# Mutating a helical minibinder against a Nannocystis hemerythrin protein

Target sequence: MIESAQDPTIYQVIRDQHRAIAEQLDALSREQDVARGQQLFAEVRDALERHARAEEAVFYDIFARGDAEGKALAKDAERDHSQVRQQLAELEAMRADDAEWGAKIEALTRSVTEHVEFEEDKLFAAVEELLDDDQARTLAETFEALQSRVEPEAAA

Starting binder sequence: MTAIELVKRIIRRFRRRLPSDPKDREEFDAKLREFLDWLRRNAGSMSFREIMEKLVEFLFEWIFRSR

This is the structural model for those sequences.
Amino acid sequence: MIESAQDPTIYQVIRDQHRAIAEQLDALSREQDVARGQQLFAEVRDALERHARAEEAVFYDIFARGDAEGKALAKDAERDHSQVRQQLAELEAMRADDAEWGAKIEALTRSVTEHVEFEEDKLFAAVEELLDDDQARTLAETFEALQSRVEPEAAA
Amino acid sequence: MTAIELVKRIIRRFRRRLPSDPKDREEFDAKLREFLDWLRRNAGSMSFREIMEKLVEFLFEWIFRSR
């Protein structure tokens, strides 16, 4: 396996997580066992929430310091996150054998896919105008730390 | 790894990548000293997430400091 000598940028980290989430949603959409479907849903819900929270804390916050166009893009992205959270809550309140489960998984997948395309096309282009690659690598490290399960110990 | 140790690690790597202008590095180090002193006084009442959000705020204040 050949690895890059440099640490990943925030764009690479986000793209990789989008790909992993898409694979989880695909596996979930094909699952027919009720218990397994509910387990896969819990896993994708947790992944989506961790991903969205880190984006809101690091990636979208960049635009708070930008112009009106950038702020509008961030507001659109946060609106997409709210829609996904609402769809996740609806699915969480039902079982995988509910007649509407499949249709709601398809709707969630569509919402996530459209959001991912918007981010990787519009938002990445806008952020790349604001940051150099080394700054993007630092933010990748911060993004991943926000998703870490390492809890703060008592401050020294 | 403590949150403060992680903050210091991320900042150390960021500092290593700064342009080599001595004036910029001196200014960064002064701001960093103030930030770390503030964190030491306040981190005991903060969650991990709150500490990392303050790190993001510090980095962005530096990155976007230009006029």

The target is a hemerythrin HHE cation binding domain-containing protein from Nannocystis, possibly one domain of it. The site is largely helical, with hydrophobic residues such as I62, L139 and L146 alongside the charged D7, R65 and E141. The 67-residue binder meets it with two helices: helix 1 brings arginines to the acidic residues, and helix 3 presents a mostly nonpolar face.

All structures here are computed, and each outcome is a prediction drawn from scoring a modeled interface, not a measurement. Every variant is made from, and compared with, the best design so far, called the parent sequence.

## Helix 1 and the target's acidic residues

The first variant pairs I10N in helix 1 with E57Q in helix 3, and comes out behind in the prediction. Binder I10 rests against target E141, while E57 only grazes target R65. The variant cannot be placed reliably on the target. Swapping a nonpolar contact for a polar amide is the likelier cause, though neither mutation is tested alone.

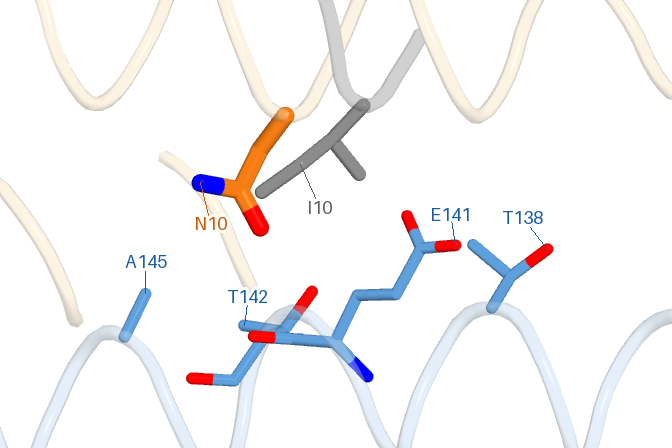
I10N is shown with the old side chain in gray, the new one in orange, and target T138, E141, T142 and A145 in blue. The close-ups each come from a single predicted structure, whose polar contacts are dashed; the text follows the consensus of the predictions, so the two can differ.

R13L, again with E57Q, gives a predicted loss. Leucine still touches target E141 but cannot form the arginine's salt bridges to D7 and E141, which plausibly explains the result. Binder position 57 remains marginal, and L59 loses contact with target T138.

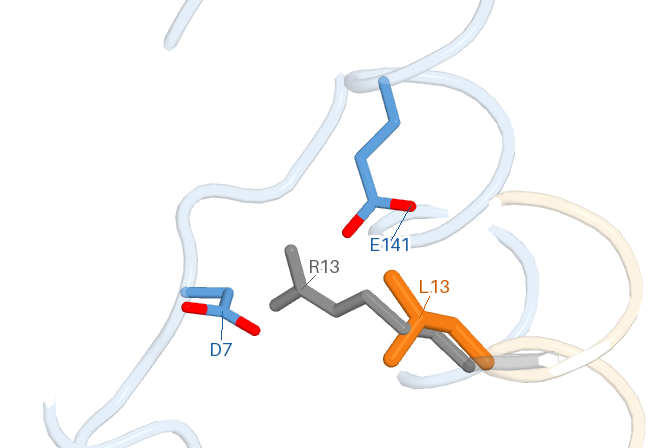
R13L is shown beside target D7 and E141.

## The C-terminal part of helix 3

Together, L59T and F64V are predicted to destabilize the complex severely. In the parent sequence, L59 lies against target T138, and F64 reaches target R65 and L130. No dependable binding mode emerges for the variant. Both replacements are smaller and β-branched, so they may cost packing as well as helix stability.

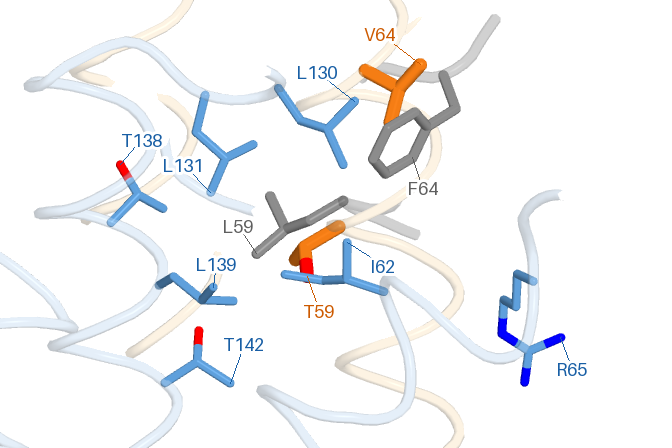
L59T and F64V appear with target I62, R65, L130, L131, T138, L139 and T142.

R17W with F60W is far inferior by the score. R17, in helix 1, pairs with target D7 and touches D134, while F60 sits among target D61, I62, R65 and L139. With two tryptophans, the binder's placement becomes uncertain, perhaps through lost charge, excess bulk or both.

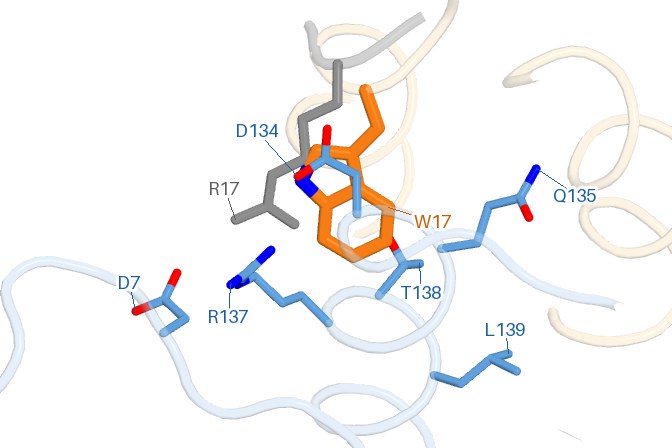
R17W, laid onto the parent's pose, is shown with target D7, D134, Q135, R137, T138 and L139.

Combining A3G and F60Y is predicted to diminish binding. The binder adopts a different pose, and its residue 3 no longer touches target P152. Y60 leaves the phenylalanine's site to lie against target A145 and R149, hydrogen bonding to the A145 backbone. The original site may accommodate a hydroxyl poorly.

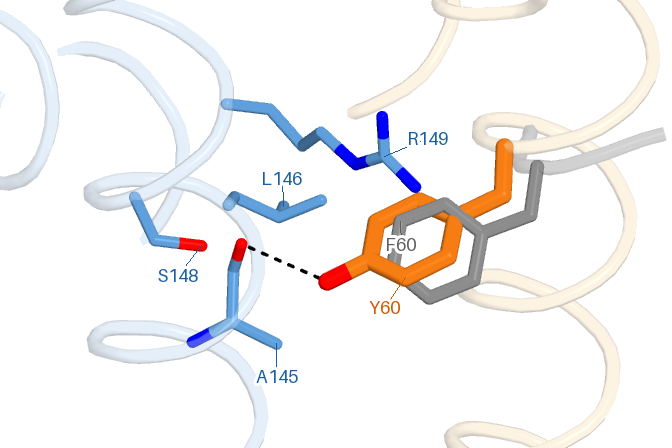
F60Y is shown near target A145, L146, S148 and R149, with the old binder laid onto the new pose.

## Along helix 3 and away from the contact face

F48Y with R49T brings a predicted gain. Tyrosine keeps the ring's contact with target A145, trades P152 for V150, and adds a hydrogen bond to the A145 backbone. Threonine only brushes target L146, but it removes a positive charge that sat close to target R53. Either the new bond or the relief of repulsion could be responsible, and both mutations enter the parent sequence.

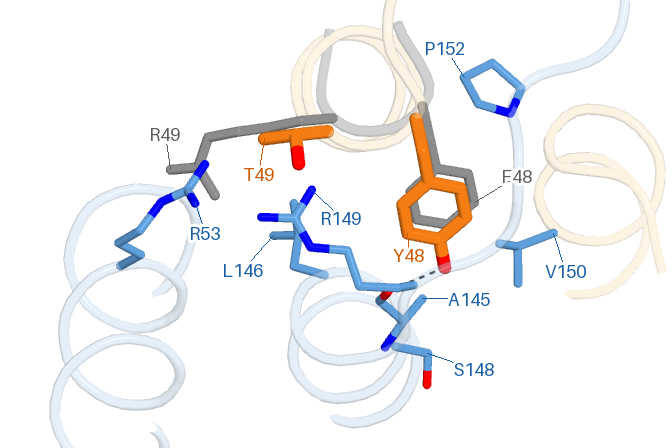
F48Y and R49T appear with target R53, A145, L146, S148, R149, V150 and P152.

E61D leaves the prediction essentially unchanged. The binder's glutamate hardly meets target R65, whereas the aspartate forms a salt bridge with it. Binder L59 meanwhile loses its contact with target T138. The changes may cancel, or the ion pair may be worth little in water. The mutation is not kept.

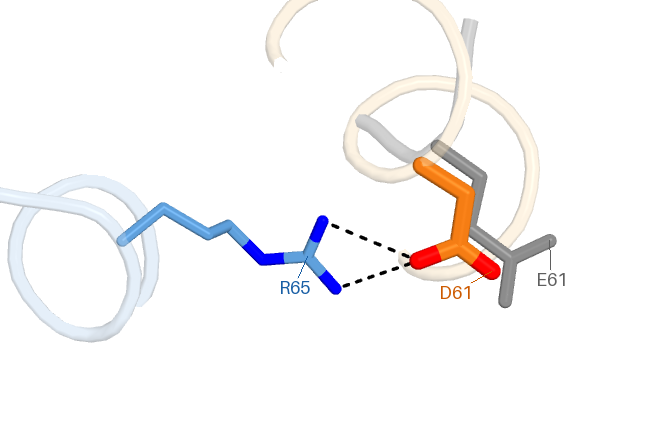
Binder E61D is shown beside target R65.

R40F with M52Y produces a large predicted loss. Position 40, in helix 2, has no lasting target contact before or after. Y52 adds target A145 to the methionine's contact with L146, but binder Y48 stops packing against A145, and R17 loses a hydrogen bond to target T138. The new ring may crowd its neighbor, although R40F could also affect the fold.

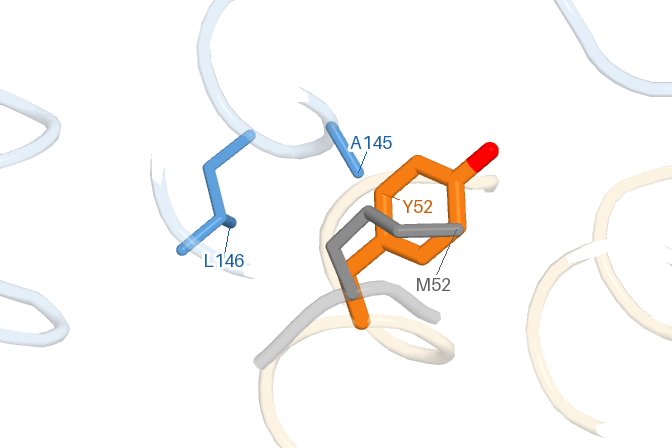
M52Y appears next to target A145 and L146.

The variant carrying A3L and L55F is inferior by the score. Residue 3 gives up a faint contact with target V150, and F55 meets target T142 just as leucine did. The larger side chains find no new partners, while binder R17 loses a salt bridge to target E141 and Y48 its packing against target A145.

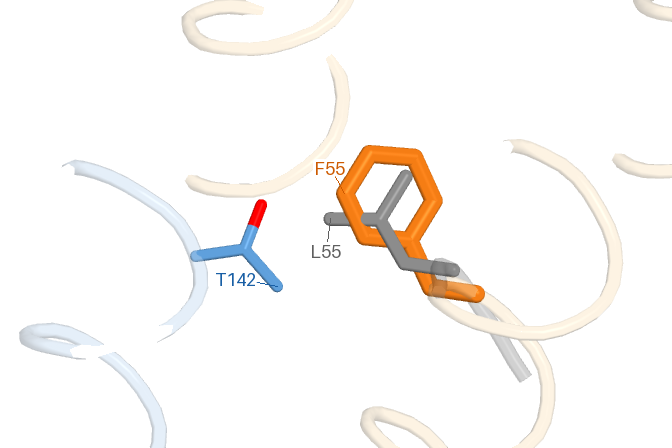
L55F is shown with target T142.

L18V, in the loop after helix 1, falls far behind in the prediction. Neither side chain consistently touches the target, yet the neighboring R17 loses its salt bridge to target E141. Direct contacts do not explain so large an effect. The leucine may help position the end of the helix.

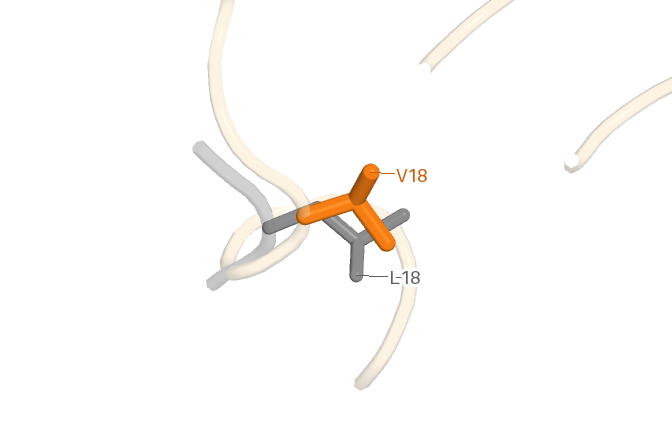
L18V is shown with no target residue near enough to draw.

I63F is predicted to stabilize the complex. Isoleucine at this helix 3 position contacts target Q135, and phenylalanine keeps that contact while also reaching L139. As the only mutation, it earns the credit, probably by covering more hydrophobic surface. F63 joins Y48 and T49 in the parent sequence.

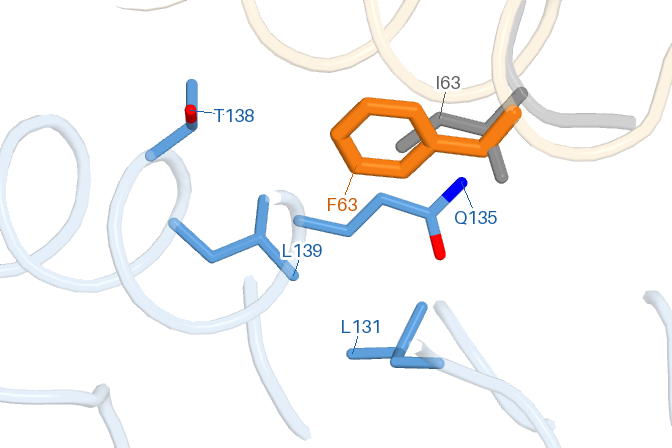
I63F appears among target L131, Q135, T138 and L139.

## Charged and nonpolar contacts on helices 1 and 3

A3L with R13Y is predicted to diminish binding sharply. Binder A3 only skims target P152, but R13 bridges to target D7 and E141, a role that neutral tyrosine cannot fill. The variant has no convincing placement, and the missing charge is the more likely reason.

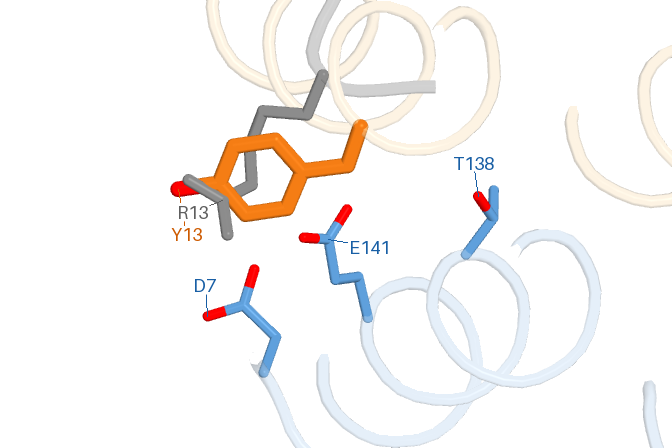
R13Y, laid onto the parent's pose, is shown with target D7, T138 and E141.

Y48A plus L55V gives a large predicted loss. Alanine removes both the hydrogen bond to target A145 and the ring that lies against A145, S148 and P152. Binder L55 touches target T142 only lightly in this parent. The modeled complex becomes unreliable, and the old contacts point toward Y48A without isolating it.

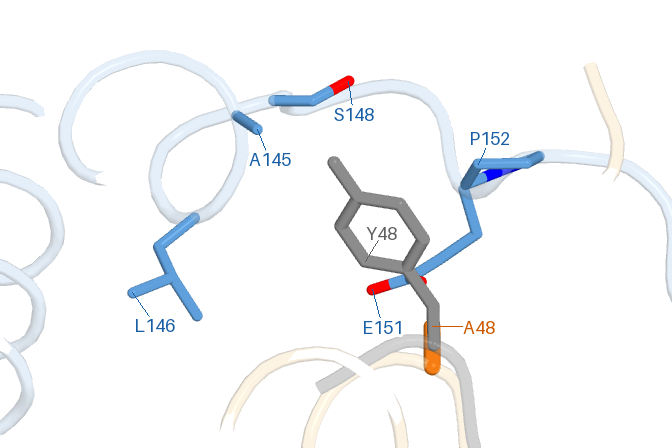
Y48A, laid onto the parent's pose, appears with target A145, L146, S148, E151 and P152.

With R13M and F60Q, the design comes out far behind in the prediction. Methionine has no charge to offer target D7 and E141, and glutamine puts a polar group where F60 met target I62 and L139. Either could explain why no well-defined pose is found.

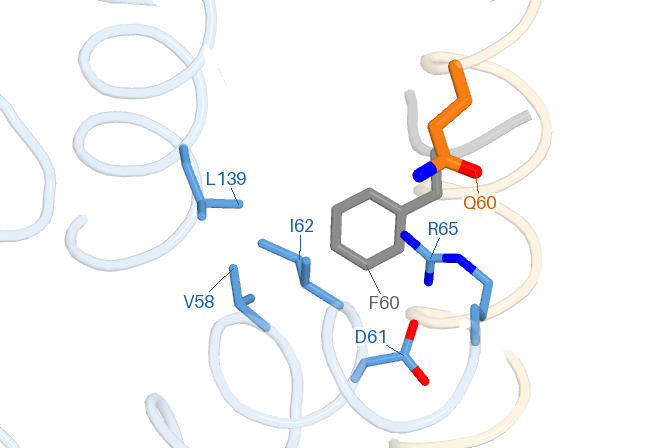
F60Q is shown with target V58, D61, I62, R65 and L139.

I10V with T49F is predicted to destabilize the complex. Valine retains the contact with target E141. F49 presses against target R53, A57 and L146, where threonine made only glancing contact, and binder Y48 and V56 gain contacts with target L146 and V58, respectively. These changes do not account for the result: touching more residues need not improve a design.

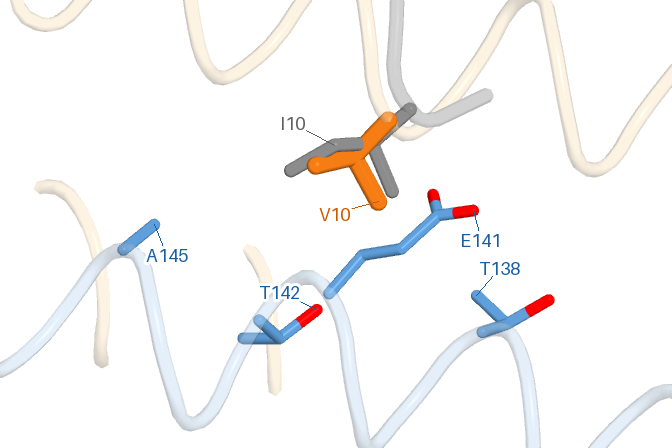
I10V appears beside target T138, E141, T142 and A145.

R13L on its own is far inferior by the score. Leucine cannot make the salt bridges to target D7 and E141, and the binder no longer settles into a trustworthy pose. This isolates the importance of the arginine. The penalty is larger than when R13L accompanied E57Q in the starting design, so its size seems to depend on the surrounding sequence.

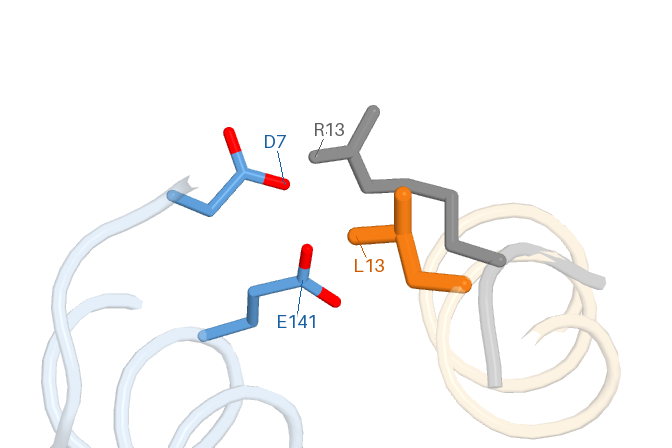
R13L, laid onto the parent's pose, is shown with target D7 and E141.

M52I with F60L is predicted to boost binding greatly. I52 keeps target A145 and L146 and adds T142, while L60 retains the phenylalanine's partners, target D61, I62, R65 and L139. Binder I10 and V56 now also reach target T142, and V56 meets target V58. Compact aliphatic side chains may let the helices seat more closely, though the two contributions cannot be separated. Both mutations pass into the parent sequence.

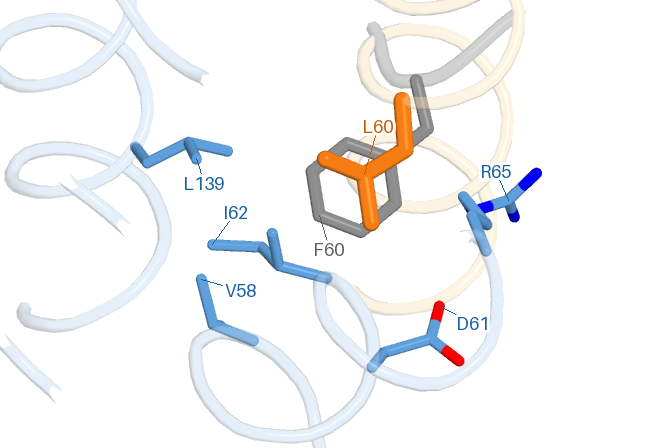
F60L appears among target V58, D61, I62, R65 and L139.

E53D with F63Q results in a large predicted loss. Binder E53 has only slight contact with target A57 and L146, whereas F63 lies against target Q135 and L139. The variant's position on the target is unresolved. Losing the ring is a reasonable explanation, consistent with I63F, but E53D may contribute.

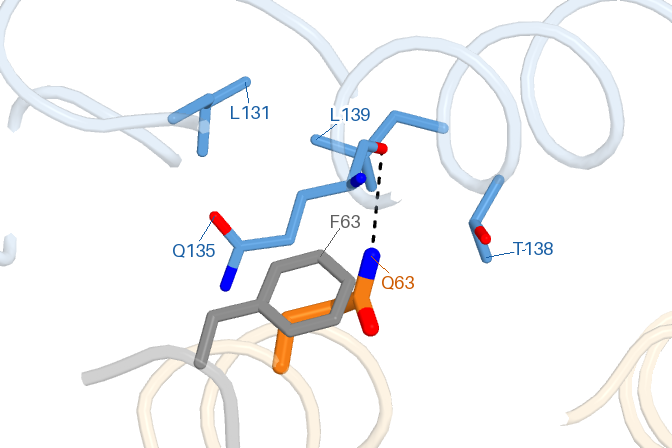
F63Q is shown with target L131, Q135, T138 and L139.

## The interface as a whole

The best design carries F48Y, R49T, M52I, F60L and I63F, all in helix 3. It is far superior to the starting design by the score, and its interface is modeled with confidence.

Final binder sequence: MTAIELVKRIIRRFRRRLPSDPKDREEFDAKLREFLDWLRRNAGSMSYTEIIEKLVEFLLEWFFRSR

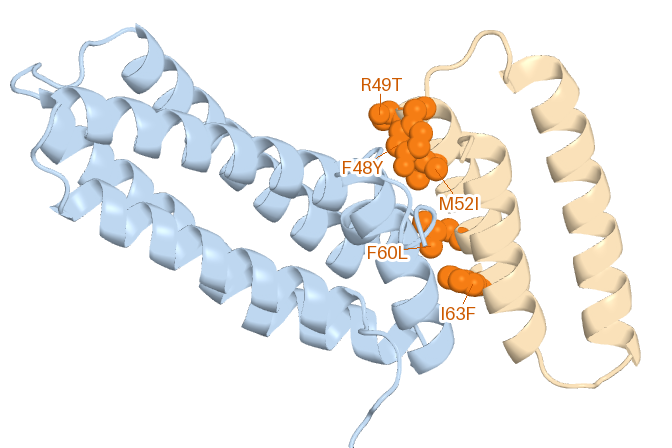
The final complex is shown with the target in pale blue, the binder in pale orange, and side chains that differ from the start as orange spheres.

On helix 1, the predictions favor arginine at position 13, paired with target D7 and E141. Every variant that replaces it falls behind. Around it, binder I10, F14 and R17 rest along the target helix running from D134 to T142.

On helix 3, they favor aromatic ends and an aliphatic middle. At one end, Y48 hydrogen bonds to the backbone of target A145, with a small, neutral T49 beside it. In the middle, I52, L55, V56 and L59 cover the target surface around T138, T142 and L146, and L60 fits against target I62 and L139. At the other end, F63 reaches target Q135 and L139, and F64 lies against target I62, R65, L130 and L131.

The predictions disfavor variants with polar replacements at binder positions 10, 59, 60 or 63, added bulk at 52, 55 or 60, or small residues in place of the rings at 48 and 64. Those lessons come from paired mutations, so they are less certain than the case for R13, for F63, and for leaving L18 in place even though it has no steady contact with the target.